Student: Which surface of the target does this nanobody cover?

Tutor: A mostly helical patch, with adjoining loops, on a helix-turn-helix domain-containing protein from Cupriavidus sp. amp6. Every structure and binding verdict here is computed, not measured.

Student: Here is the target: MKCTIELNDVEKRTLQELALGHPYEDFRARGQGMVLLDAGQRVHEIATQLDVSKKTVYNWMNAWREKGLCGLLNGHKGGRPRSLSEDM

And the starting binder, numbered sequentially rather than by an antibody scheme: QVQLVESGGGLVQAGGSLRLSCAASGSISRKNPFGWYRQAPGKERELVAAILNNFIINYADSVKGRFTISRDNAKNTVYLQMNSLKPEDTAVYYCNFKDFSGRYYSEDAKEYWGKGTPVTVSS

The two are predicted to dock like this:
Amino acid sequence: MKCTIELNDVEKRTLQELALGHPYEDFRARGQGMVLLDAGQRVHEIATQLDVSKKTVYNWMNAWREKGLCGLLNGHKGGRPRSLSEDM
Amino acid sequence: QVQLVESGGGLVQAGGSLRLSCAASGSISRKNPFGWYRQAPGKERELVAAILNNFIINYADSVKGRFTISRDNAKNTVYLQMNSLKPEDTAVYYCNFKDFSGRYYSEDAKEYWGKGTPVTVSS
Repeated sequence: MKCTIELNDVEKRTLQELALGHPYEDFRARGQGMVLLDAGQRVHEIATQLDVSKKTVYNWMNAWREKGLCGLLNGHKGGRPRSLSEDM
Repeated sequence: QVQLVESGGGLVQAGGSLRLSCAASGSISRKNPFGWYRQAPGKERELVAAILNNFIINYADSVKGRFTISRDNAKNTVYLQMNSLKPEDTAVYYCNFKDFSGRYYSEDAKEYWGKGTPVTVSS
């Protein structure tokens, strides 16, 4: 199993928008976590920065690998990413 | 509560550069993003750039590669470095801060705007 995340340009933009403006705090954190993983930050650094457990970061990685964005945004947590201009 | 004061706008020739600053005062969290928006006469306000931190930055396609947003948390100040300016960049530029504090779901997030700083790019 790879310990890295690689995002294409569309995925990165989508996750950056999620981090910048999603109404749910935990979805903002998930978006940020995935972008930081793509940037090469280590799991423990991300966990400290976002004030979450390392297990939580690994769960985000696994959800993304399994189902991409749908894995990160399961059905009980809310809707699609929104732009900053419309969601603010 | 939050106040935002923009500065750095003005008149500049095409190809030139300007640096906008936005000084924020009040309850500023590093977990909440700043943005720069612009509105030209007769057009809708549009996002130019948004920043949470050095890794979470978004640019409008029309300014990517020419504009750089940055944030100084010690000074609670956000900057927009605008290079290779074009007449199409002429607009009033507004600083924005979105405060997600107080809720798990932030439909009620407070949004703060500056008064704007005009930028005119002549040909």

Do the CDR2 mutations N53L, I56V, I57S and N58H leave it binding better or worse?

Tutor: Far worse, by prediction, so the start remains our reference, the best design so far. There, binder N53 hydrogen-bonds to target Q32, and I56 rests against target A19, L20, Q32 and V35. Leucine cannot make that bond, and valine fills less space. Either could matter, but the variant cannot be placed reliably.

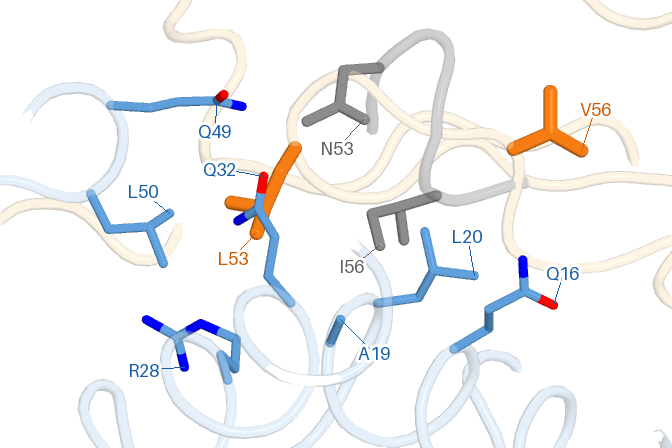
I56V and N53L on the earlier pose near target A19, L20 and Q32, with old side chains gray, new ones orange and target residues blue. Each close-up shows one of several predicted models, with close polar atoms joined by dashes; the text counts only contacts that most of the models share.

Student: If we make Y104P, Y105D, E107G and K110Y in CDR3, do we lose affinity?

Tutor: No, the prediction is a gain, and this becomes the reference. Binder P104 forms a backbone-to-backbone hydrogen bond with target E25, while Y105D gives up packing against target P23 and Y24. G107 only grazes the target, and Y110 makes no lasting contact. Proline may steady the loop, though no mutation is tested alone.

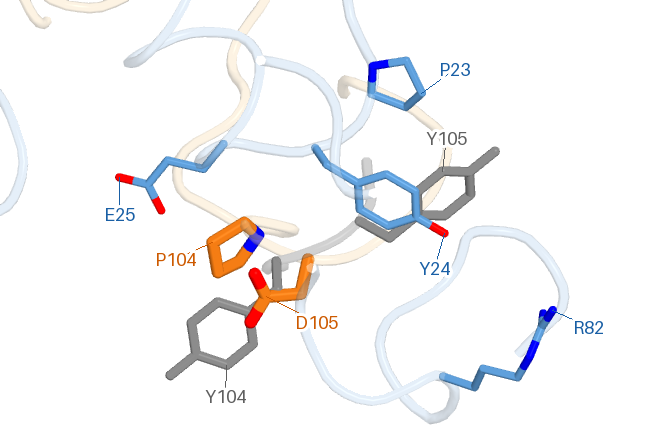
Y105D and Y104P beside target P23, Y24 and E25.

Student: Evaluate I51V, L52F, I56T and F100I against the new reference.

Tutor: The variant probably underperforms by a wide margin, and it has no dependable pose. In the reference, binder I56 covers a largely nonpolar patch, and F100 lies against target G21 and R28. Polar threonine may suit that patch poorly, and isoleucine lacks phenylalanine's flat face.

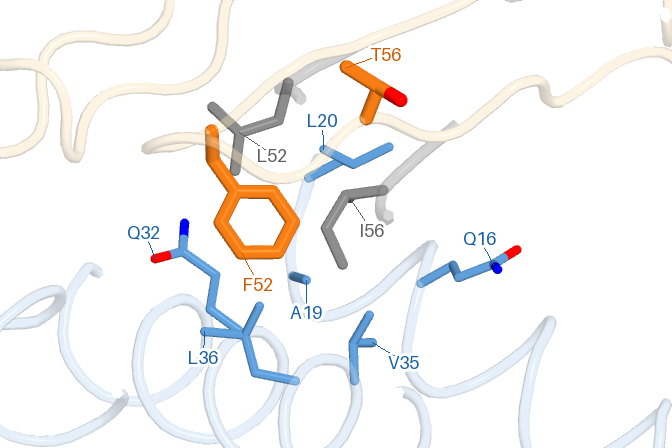
L52F and I56T with target A19, L20, Q32 and V35.

Student: Is binding better or worse with I57T, F100Y, P104R and D105A?

Tutor: It is predicted to be worse. Binder Y100 keeps target R28 and hydrogen-bonds to the backbone of target L20, while T57 makes a backbone bond to target Q16. But packing on target G21 goes, as do the bonds from binder P104 to target E25 and binder N53 to target Q32. The new hydrogen bonds apparently fail to repay the losses.

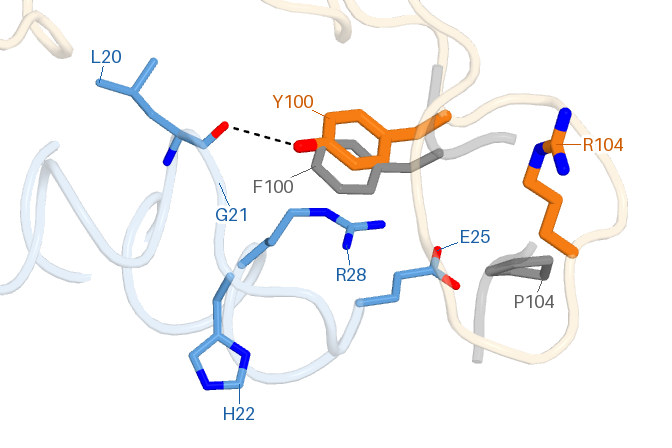
F100Y and P104R near target L20, G21, E25 and R28.

Student: Do I51Y, F55L and D105E cost us affinity?

Tutor: Yes, predicted affinity falls. The binder shifts: L55 keeps target L36 and reaches Q49, but loses target A39 and the backbone bond to Q16. Y51 and E105 offer little contact. Binder K31 gains a salt bridge to target E25, yet I56 slips off target Q16 and A19, which may matter more.

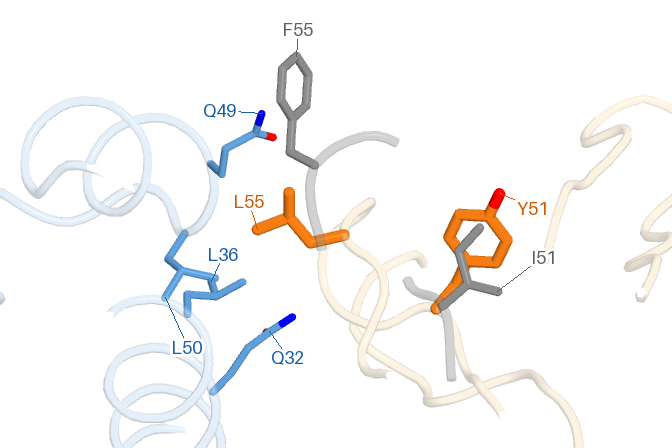
F55L and I51Y near target L36 and Q49, with the old binder laid onto the new pose.

Student: How do I51L, L52Y, P104I and G107T compare with the reference?

Tutor: They probably fall far short. No trustworthy pose emerges, so explanations are tentative. Binder L52 skims target A19, L20 and Q32, where tyrosine might be too bulky, and replacing P104 might disturb the backbone bond to target E25.

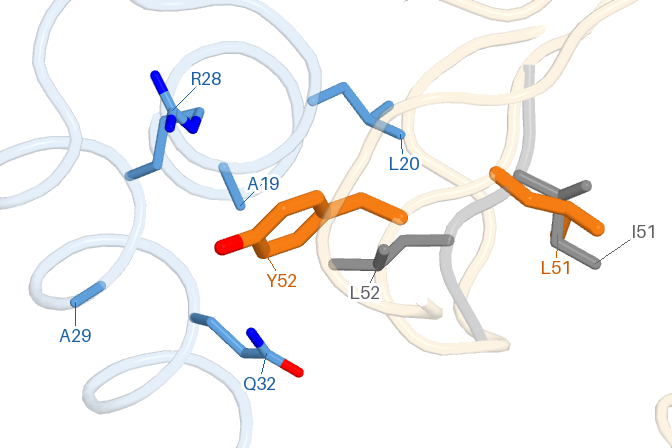
L52Y and I51L on the earlier pose, near target A19, L20 and Q32.

Student: Tell me whether L52W, N53S and F100M help or hurt.

Tutor: They hurt predicted binding greatly, and the binder's placement is uncertain. Tryptophan may crowd the interface, serine may not reach target Q32 as N53 does, and flexible methionine may cover target G21 and R28 less well than a ring.

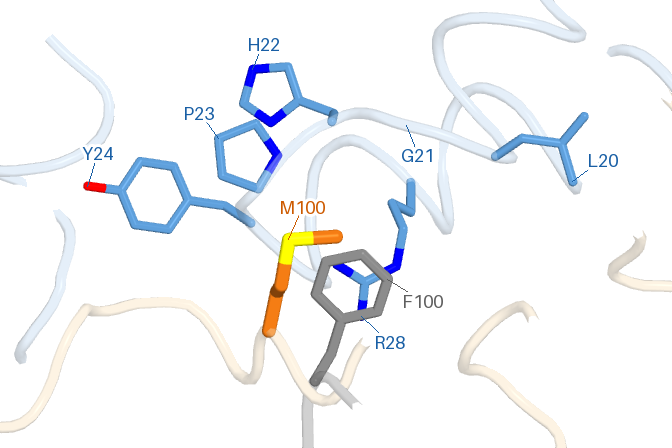
F100M with target G21, P23 and R28.

Student: If we make I51V, F55L, I56L and D108T, does affinity drop?

Tutor: Yes, expected affinity drops sharply, with no convincing pose. Binder F55 and I56 together cover target A19, L20, V35, L36 and A39. Leucines keep the hydrophobic character but change the shape, so altering both neighbors may spoil the fit.

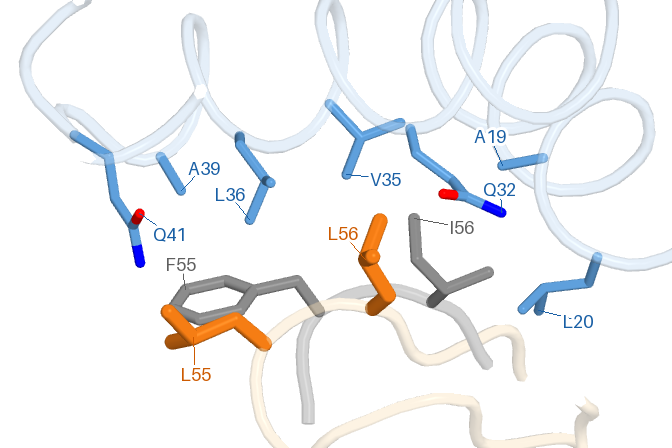
I56L and F55L beside target L20, V35, L36 and A39.

Student: Assess N54K, F55L, N58L and G102S.

Tutor: This set probably outperforms the reference, and it is carried forward. Where binder N58 hardly reached the target, L58 packs against target R13, Q16 and L20, plausibly using their nonpolar carbons. L55 sits on target L36, A39 and Q41, without F55's backbone bond to Q16. Target Q32 loses its bond to binder N53 but gains packing from L52. K54 and S102 make no stable contact. L58 is an appealing explanation, but the trial does not isolate it.

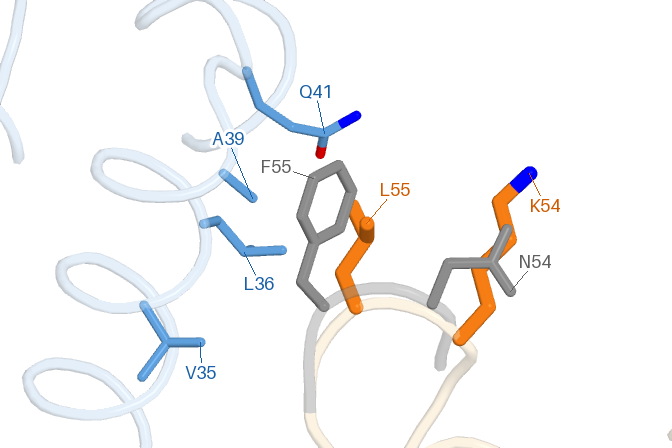
F55L and N54K with target L36, A39 and Q41.

Student: Do A50V, L55R, R103L and G107A leave binding better or worse?

Tutor: Much worse in the prediction. The binder adopts a different pose. V50 presses on target L20, but R55 leaves target L36, A39 and Q41 and merely brushes Q49. A long, charged side chain seems ill suited to that mostly nonpolar spot.

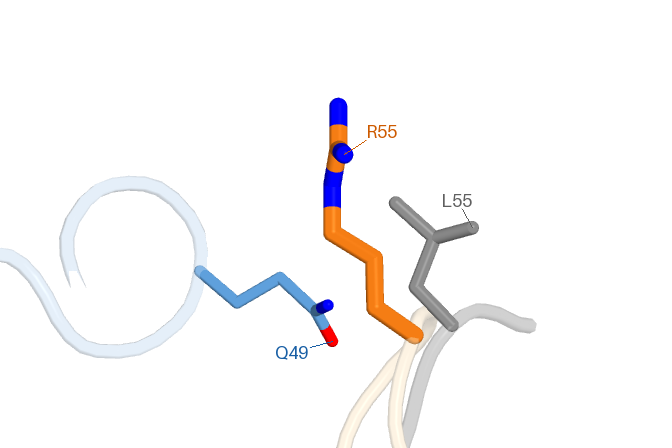
L55R near target Q49, with the old binder laid onto the new pose.

Student: Would we lose affinity with A50V, I56V, F100L and R103K?

Tutor: Yes, the computed loss is large, and no reliable pose remains. These mutations look conservative, but they trim binder I56, which contacts target L20, Q32, V35 and L36, and remove the ring facing target G21 and R28. Hydrophobicity alone may not be enough.

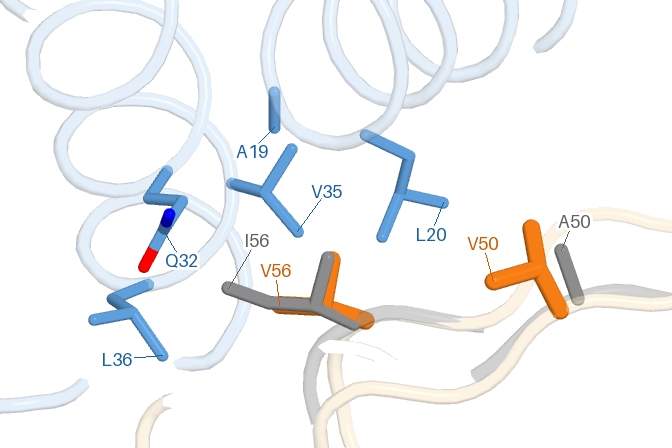
I56V and A50V near target L20, Q32, V35 and L36.

Student: Evaluate L58F, F100V, G107A and D108V.

Tutor: They probably underperform the reference badly. In a shifted pose, binder F58 packs on target Q16 but no longer on R13 or L20, and V100 trades target G21 and R28 for E25. New contacts, including a salt bridge from binder K31 to target D51, do not appear to compensate.

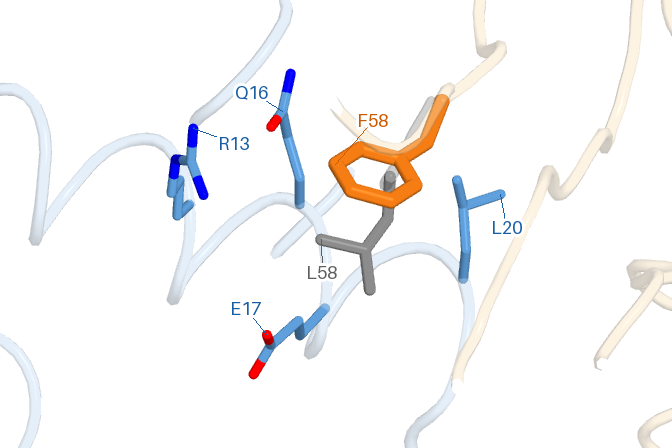
L58F beside target R13, Q16, E17 and L20.

Student: Better or worse with K54R, L55F, G107E and D108E?

Tutor: Far worse, as modelled. The binder moves, and F55 loses the packing on target L36, A39 and Q41. Binder I56 comes off target L20 and V35, and I57 loses its backbone bond to target Q16. The glutamates only graze target P23. Since earlier references accommodate F55, the contacts do not reveal what causes the movement.

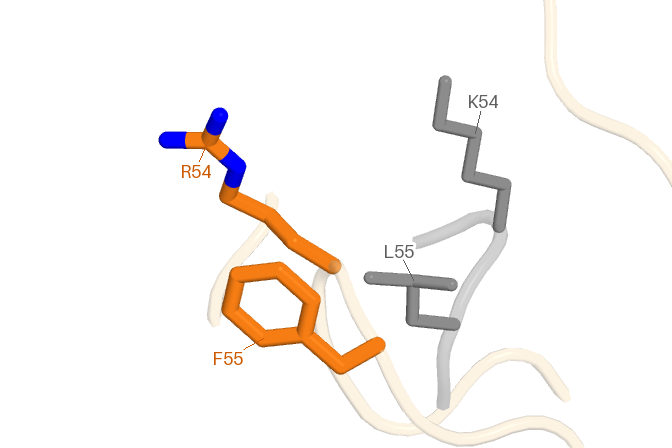
L55F and K54R, with the old binder laid onto the new pose and no target residue near enough to draw.

Student: If we make K31H, L55F, F100Y and D108E, is affinity lost?

Tutor: Yes, predicted affinity falls steeply. Here binder F55 keeps target L36, A39 and Q41, but the pose shifts and I56 loses target L36. Y100 again swaps packing on target G21 for a bond to the L20 backbone, suggesting that its hydroxyl displaces the ring. These modest changes hardly explain so large a fall.

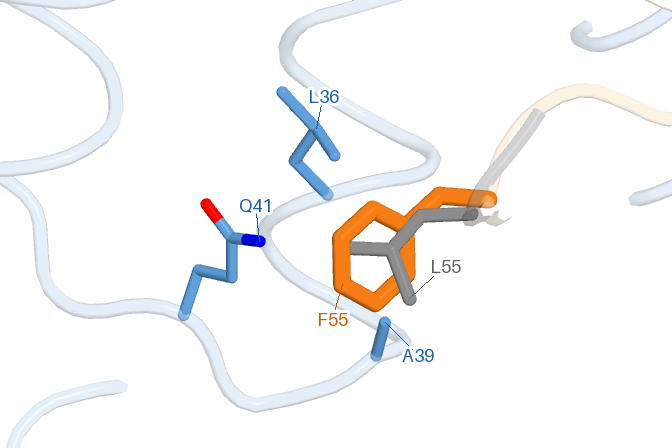
L55F against target L36, A39 and Q41.

Student: How do F34M, A50L and A109L fare against the reference?

Tutor: They probably outperform it, and the variant takes its place. Binder A50 scarcely reached target L20, whereas L50 packs against it, although binder L58 gives up that contact. The longer side chain plausibly fills a gap. M34 and L109 have no persistent target contact but could contribute indirectly.

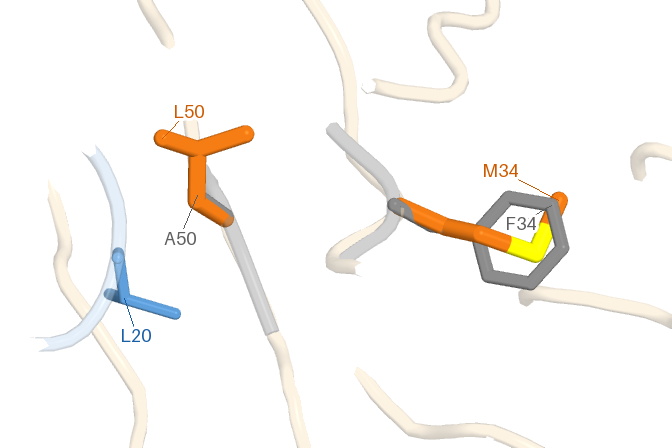
A50L and F34M with target L20.

Student: Tell me whether I51T, I57L, F100I and D105S improve or weaken binding.

Tutor: They are predicted to weaken it greatly. The pose shifts, and binder I100 keeps target R28 but loses G21. L57 retains the backbone bond to target Q16, while T51 and S105 contribute little contact. The missing ring is a reasonable suspect, though the contacts explain only so much.

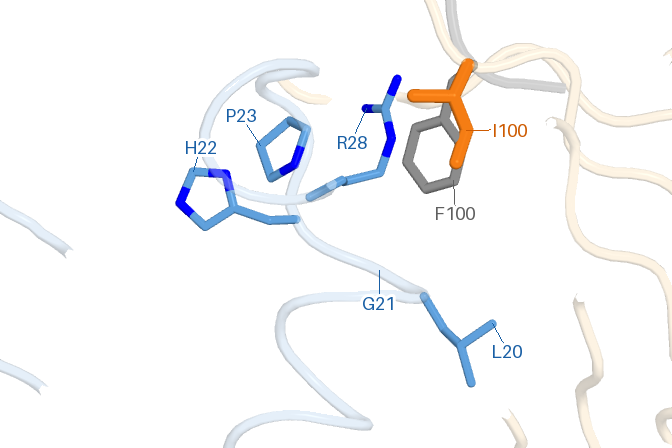
F100I near target G21, H22 and R28.

Student: Do we give up affinity with I56Y, L58Q and F100D?

Tutor: Yes, a great deal by prediction, and no credible pose is found. Tyrosine may overfill I56's place at target L20, Q32 and L36. Glutamine makes binder position 58 polar, and aspartate, though it could attract target R28, cannot supply a ring's packing surface.

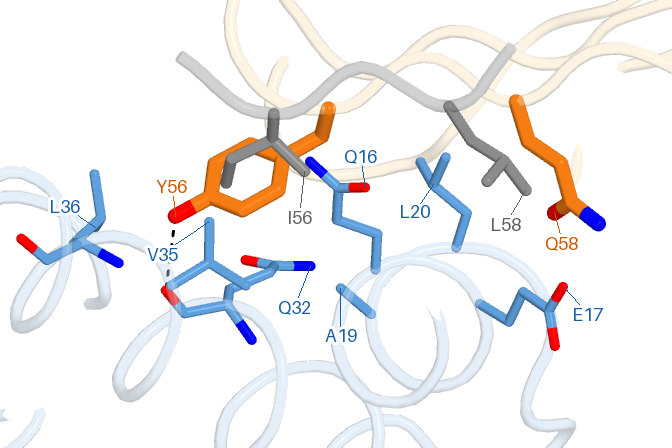
I56Y and L58Q near target Q16, L20, Q32 and L36.

Student: Which design is best overall?

Tutor: The one carrying Y104P, Y105D, E107G and K110Y, then N54K, F55L, N58L and G102S, then F34M, A50L and A109L. It is predicted to bind far better than the start, with moderate confidence in its interface.

Its sequence is: QVQLVESGGGLVQAGGSLRLSCAASGSISRKNPMGWYRQAPGKERELVALILNKLIILYADSVKGRFTISRDNAKNTVYLQMNSLKPEDTAVYYCNFKDFSSRPDSGDLYEYWGKGTPVTVSS

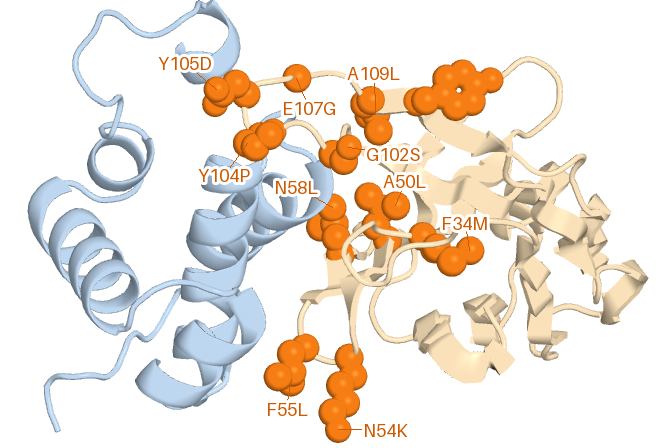
The final complex, with the target pale blue, the binder pale orange and side chains that differ from the start as orange spheres.

Student: What does this target want from a binder?

Tutor: The predictions favor closely fitted hydrophobic side chains, mostly from CDR2. Binder P33, L50 and I56 gather around target L20. Binder L52 and I56 meet target Q32, L55 covers target L36 and Q41, and L58 lies along target R13, Q16 and E17. From CDR3, F100 covers target G21 and R28. Polar support comes from binder I57's backbone bond to target Q16 and binder D61's salt bridge with target R13.

They especially favor keeping binder I56 and F100, since every variant replacing either fares worse, even with similar chemistry. They disfavor sets with aromatics at binder position 52, arginine at 55, or phenylalanine or glutamine at 58, and those that gain polar bonds while losing established packing. Because the mutations always come in groups, each preference remains an inference.